User: My target is an Rrf2 family protein from Lactobacillales: MGNDFIVIIHCLTYLSVHHDRRFSSQQLAHNACSNPVIVRKVMSLASSKGYVDVVNGVNGGYKIQVDPKDISLGDLFILVGEDKRLKKQYQSSLDEVCLVANNICSVFSDLQEEQIQNQVKFYQKQSILDIVKRLQKKSEK

My starting minibinder is: SDEEARNAANTVYLFRDDIRNYRRQRRELRRSGGDPAKLRQVERDLRLSRQLFRQELRRLRRLARGNPYYERIYRELAQ

A model of the two together, with the target as the first chain:
Amino acid sequence: MGNDFIVIIHCLTYLSVHHDRRFSSQQLAHNACSNPVIVRKVMSLASSKGYVDVVNGVNGGYKIQVDPKDISLGDLFILVGEDKRLKKQYQSSLDEVCLVANNICSVFSDLQEEQIQNQVKFYQKQSILDIVKRLQKKSEK
Amino acid sequence: SDEEARNAANTVYLFRDDIRNYRRQRRELRRSGGDPAKLRQVERDLRLSRQLFRQELRRLRRLARGNPYYERIYRELAQ
Repeated sequence: MGNDFIVIIHCLTYLSVHHDRRFSSQQLAHNACSNPVIVRKVMSLASSKGYVDVVNGVNGGYKIQVDPKDISLGDLFILVGEDKRLKKQYQSSLDEVCLVANNICSVFSDLQEEQIQNQVKFYQKQSILDIVKRLQKKSEK
Repeated sequence: SDEEARNAANTVYLFRDDIRNYRRQRRELRRSGGDPAKLRQVERDLRLSRQLFRQELRRLRRLARGNPYYERIYRELAQ
């Protein structure tokens, strides 16, 4: 999983658990063990989808504004460009192998695209609410 | 909608504050001869913040269309 995908899931989960509270980029970054600039990047994306409310100033920050069941992990996968990151990573690997090769790298590229689409389908079955439920279940043990 | 424009404007304000803060940090590190690794990190964060500022400002421009209040805010932030 790419860093942006991990960070957006973590931040939206944290905001969903604390649904009545607002958190700064620094507070979210501390909790997510991440850089505040990365948190602001992914929160800008979340805001563009209406998932979070943004306030500036002294007590500013981010607050969840949708039901976490309506935040698909598949939509987040696409929103942060995890599909594009994986495609670029796979192409870099193939370029090294295929210096003199003919069309077999096209077949490998097709297989890698299929793997990415399978990941999209996998994550589309899950929401931020499902992550919250998984956390609750682990806390019970 | 007005809510979307408000959130976009607030996000632009946050990135502008980031740019100002990172520029201050960069100036201080250059003046004091601070850690080169820290200076490189601040410069990366500044570049990313500027990119995000421009991106969100374009979004605000679209959302502000036809709304004089947000059109004025856009113009102030775009200076």

How does it sit?

Model: Every structure and binding outcome here is computed, not measured. The binder's first helix runs along a target strand, where Asn7 and Asn10 hydrogen-bond to the backbone of target Val54. Binder Arg6 and Asp18 form salt bridges with target Asp53 and Arg40. The second helix lies against the target helix spanning Val37 to Ser48.

User: Would Y22M with L52H give me a better predicted binder?

Model: No, a worse one, so the start remains the running best. Binder Tyr22 packs on target Val37 and hydrogen-bonds to Arg40, whereas methionine only grazes Val37. His52, like leucine, rests against target Lys41. The lost tyrosine contacts may matter, but neither substitution is isolated.

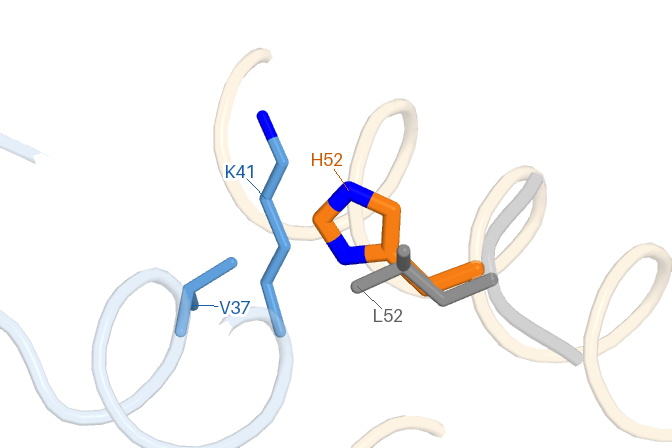
L52H near target Val37 and Lys41, with old side chains gray, new ones orange and target residues blue. Here and below, any dashes link polar atoms that lie close in one sampled model; a bond that most other predictions lack is treated as absent in the text.

User: Do N10P and T11L reduce the predicted hold on the target?

Model: Yes, greatly, and no reliable pose emerges. Binder Thr11 has little contact to lose, but Asn10 bonds to target Val54 and Asn56. Proline cannot supply those bonds and probably distorts the helix.

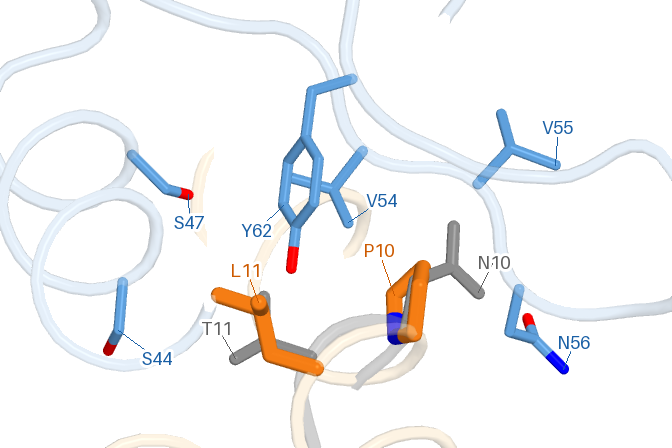
N10P and T11L near target Ser44, Val54 and Asn56.

User: Do E3Q and L14M improve or spoil predicted binding?

Model: They improve it, becoming the running best. Binder Glu3 sits near the similarly negative target Asp53; neutral glutamine removes that likely repulsion and hydrogen-bonds to target Gln65. Flexible Met14 packs against target Arg40 and Val54, where leucine meets Asn56. Either could contribute.

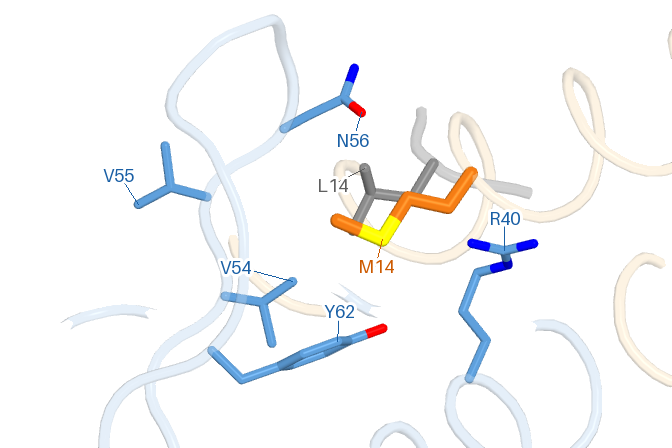
L14M near target Arg40, Val54 and Asn56.

User: Would adding R6L and Y22F give a better predicted binder?

Model: No, a worse one. Phe22 packs on target Val37, which the tyrosine now only brushes. However, uncharged Leu6 forfeits the salt bridge to target Asp53, and binder Gln3 loses its bond, plausibly outweighing that gain.

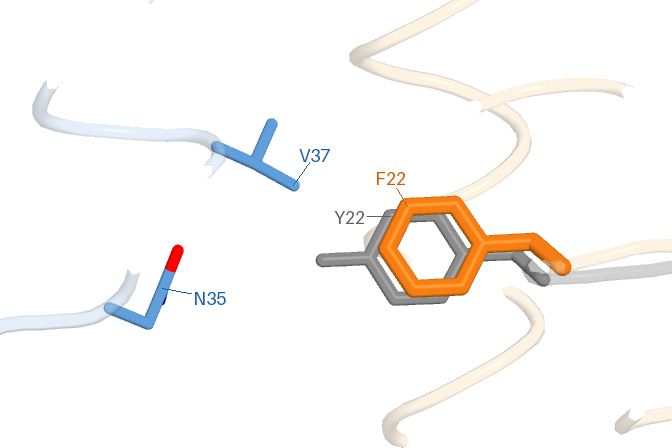
Y22F near target Asn35 and Val37.

User: Do E4L and Y13R weaken the modelled hold?

Model: No, it becomes firmer, and both carry forward. Their own contacts explain little: Leu4 skims target Ser47, Ser48 and Gly50, where glutamate makes no lasting contact, and Arg13, like tyrosine, grazes target Asn56. The benefit may be indirect, since binder Asn7 gains a bond to the backbone of target Val52 and Met14 reaches target Tyr62.

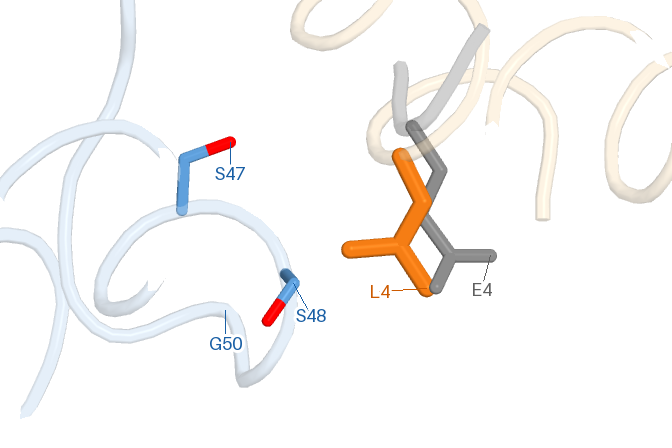
E4L near target Ser47, Ser48 and Gly50.

User: Do F15P and R59W help or harm predicted binding?

Model: They harm it severely, leaving no trustworthy pose. Binder Phe15 normally covers target Arg40 and Ser44, while Arg59 leans on Ser48. Proline removes the ring and may kink the helix, though the bulky tryptophan could also contribute.

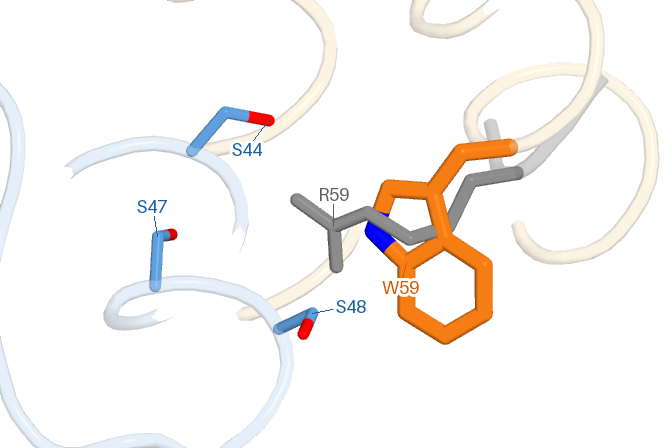
R59W near target Ser44, Ser47 and Ser48.

User: Would M14V with D17N make a better predicted binder?

Model: No, an equivalent one, so neither is kept. Val14 gives up methionine's packing on target Val54 and Tyr62, but keeps Asn56 and meets Arg40, suggesting a smaller nonpolar residue fits. Binder position 17 only brushes target Asn56 either way.

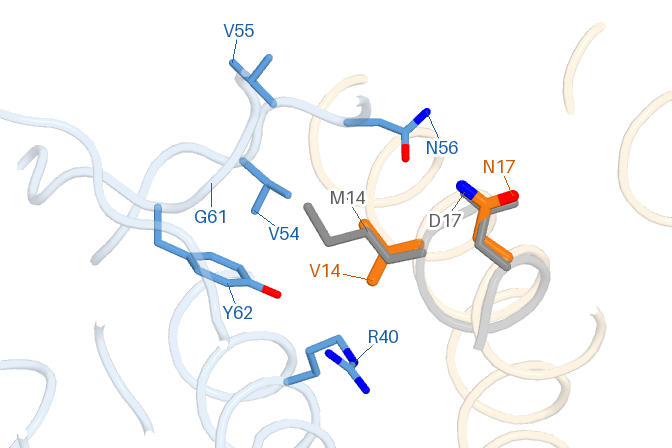
M14V and D17N near target Arg40, Val54, Asn56 and Tyr62.

User: Do N7V and M14W loosen the predicted hold?

Model: Yes, drastically, with no dependable pose. Valine lacks the amide that binder Asn7 offers the backbone of target Val52 and Val54. Tryptophan may also overfill methionine's place beside target Tyr62. This variant cannot separate those effects.

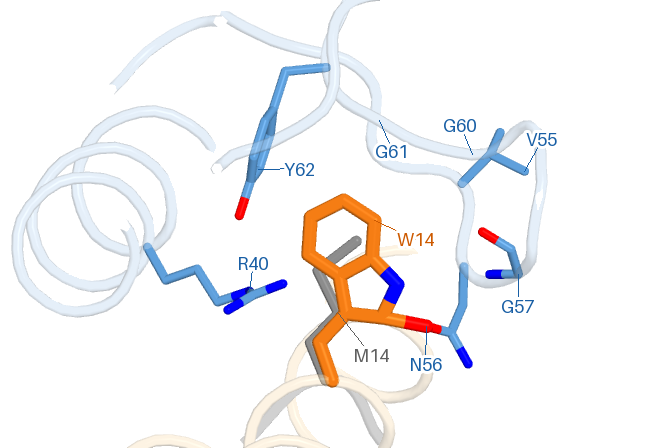
M14W near target Arg40, Asn56 and Tyr62.

User: Does F15Y improve or spoil modelled binding?

Model: It spoils it. The added hydroxyl lets binder Tyr15 bond to the backbone of target Arg40, but both this ring and binder Thr11 lose their packing on target Ser44. The bond apparently fails to repay that loss.

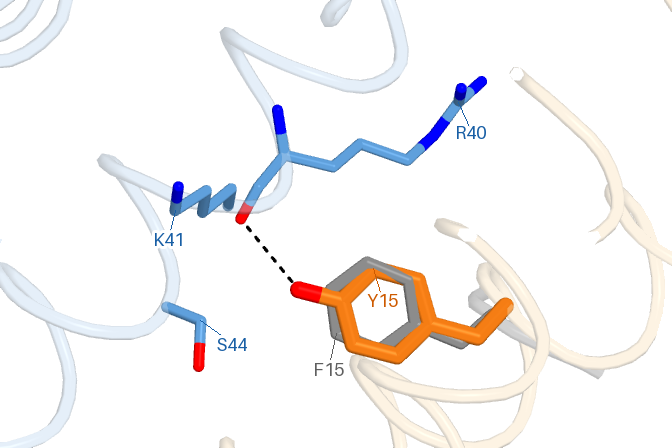
F15Y near target Arg40, Lys41 and Ser44.

User: Would T11N give me a better predicted binder?

Model: Yes, and it becomes the running best. Binder Thr11 packs only on target Ser44. Asparagine keeps that contact, reaches Val54 and hydrogen-bonds to Ser47, so its amide seems well matched to this partly polar patch. Binder Gln3 also gains a bond to target Asp53.

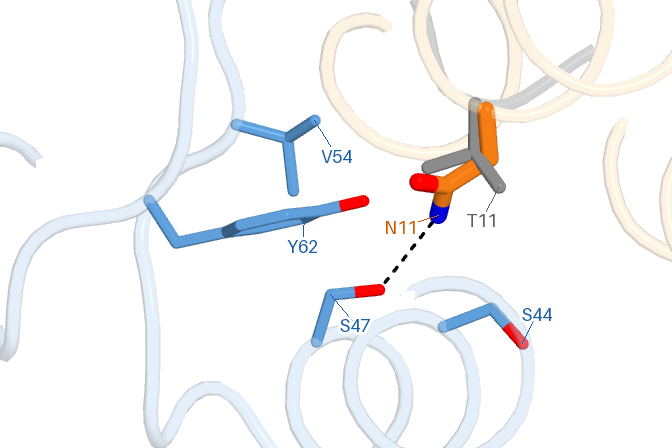
T11N near target Ser44, Ser47 and Val54.

User: Do D45N and E56W reduce the computed hold?

Model: Yes, sharply. Binder Asn45 keeps aspartate's contacts with target Asn35 and Val37. Trp56 packs on and bonds to target Ser44, which glutamate only grazes. But the binder shifts, separating its Gln3 and Arg6 from target Asp53, perhaps to accommodate the large ring.

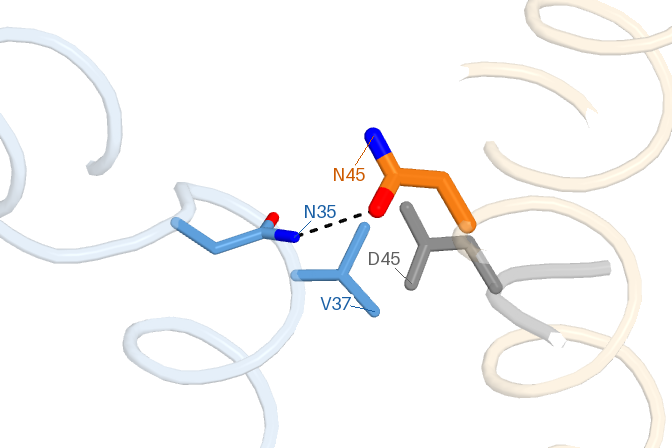
D45N near target Asn35 and Val37.

User: Does E56W alone improve or spoil predicted binding?

Model: It spoils it badly, even without D45N. Tryptophan again bonds to target Ser44 and also covers Ser48. Meanwhile, binder Asn7 loses its bond to target Val52, and Asn11 its packing on Val54. Bulk here seems to disturb the first helix's seating.

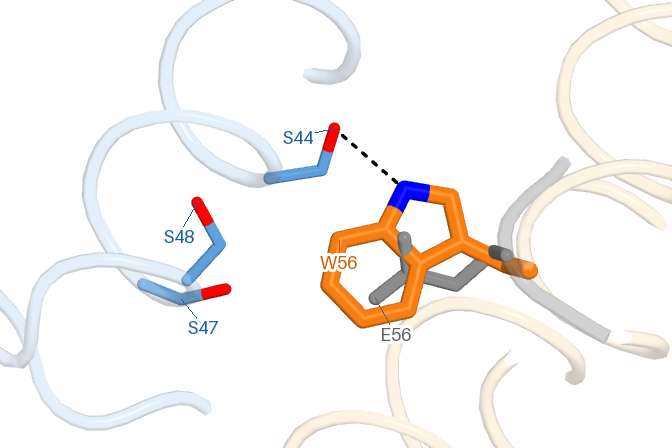
E56W near target Ser44, Ser47 and Ser48.

User: Would N11Q with L48D give a better predicted binder?

Model: No, a far worse one. The longer Gln11 trades asparagine's bond to target Ser47 for bonds to Tyr62 and the Met43 backbone. Asp48 largely loses leucine's packing on target Val37, a nonpolar partner ill suited to a charge, and binder Asp45 releases target Asn35. Either substitution could be responsible.

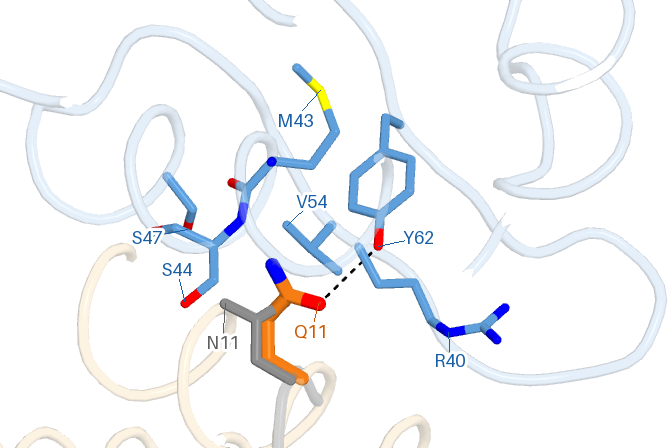
N11Q near target Met43, Ser44, Ser47 and Tyr62.

User: With binder Asn11 in place, does F15Y weaken the predicted hold?

Model: Yes, by a wide margin. Tyrosine again trades phenylalanine's packing on target Ser44 for a bond to the Arg40 backbone. Binder Glu56 and Arg59 gain bonds to Ser44, but these apparently do not compensate, and Gln3 loses target Asp53.

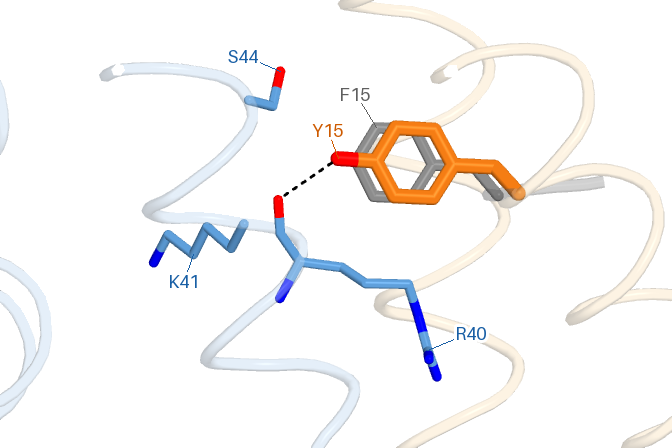
F15Y in the Asn11 design, near target Arg40, Lys41 and Ser44.

User: Do F15Y and E56W together improve or spoil predicted binding?

Model: They spoil it heavily, and no convincing pose forms. Both enlarge binder side chains facing target Ser44, so crowding is plausible, consistent with each faring poorly alone.

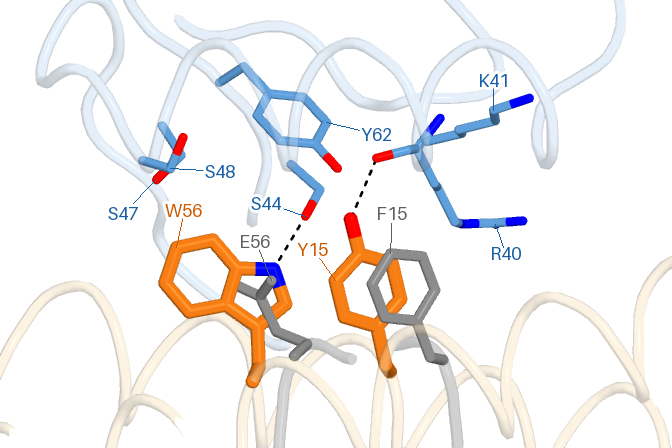
F15Y and E56W near target Arg40, Ser44 and Ser48.

User: Would Q41E make a better predicted binder?

Model: No, an equivalent one, and it is not kept. Binder Gln41 just brushes target Asn35, and glutamate makes no persistent contact, so this peripheral position probably contributes little.

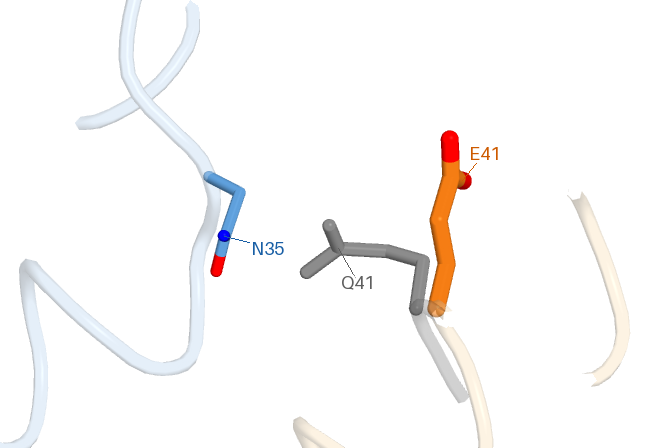
Q41E near target Asn35.

User: Which design is best overall?

Model: The variant carrying E3Q, E4L, T11N, Y13R and L14M, predicted to bind far better than the start, with a confidently modelled interface: SDQLARNAANNVRMFRDDIRNYRRQRRELRRSGGDPAKLRQVERDLRLSRQLFRQELRRLRRLARGNPYYERIYRELAQ

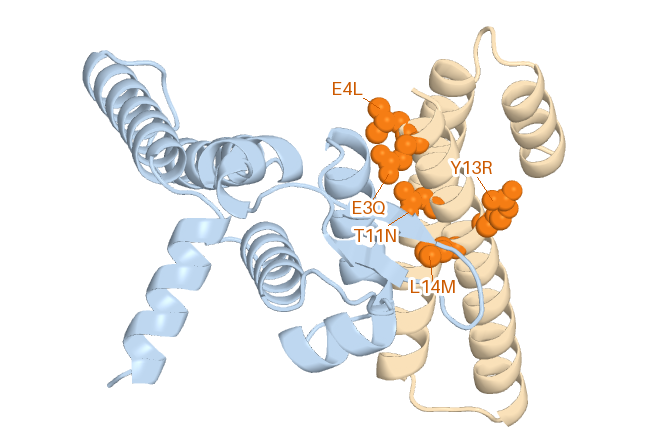
The whole final complex, target pale blue and binder pale orange, with side chains that differ from the start as orange spheres.

User: What does this target want from a binder?

Model: The predictions favor amides along the first helix: Asn7 and Asn10 for the target strand's backbone, and Asn11 for target Ser47, the only gain traced to a lone substitution. Near acidic target Asp53, they favor neutral Gln3 and positive Arg6. Target Arg40 is met by binder Asp18, Phe15 and a moderately sized nonpolar residue at 14.

Binder Tyr22, Asp45 and Leu48 surround target Val37, with Asp45 also bonding to Asn35. Further along the second helix, Leu52 rests on target Lys41, and Arg59 engages target Ser47 and Ser48. Support for most of these choices comes from contacts or paired substitutions, so it is tentative.

The clearest things to avoid are tyrosine at binder position 15 and tryptophan at 56, both facing target Ser44. Prolines in the first helix and a charge at binder position 48 also look risky. Here the predictions favor preserving the existing fit over adding a hydrogen bond that disturbs it.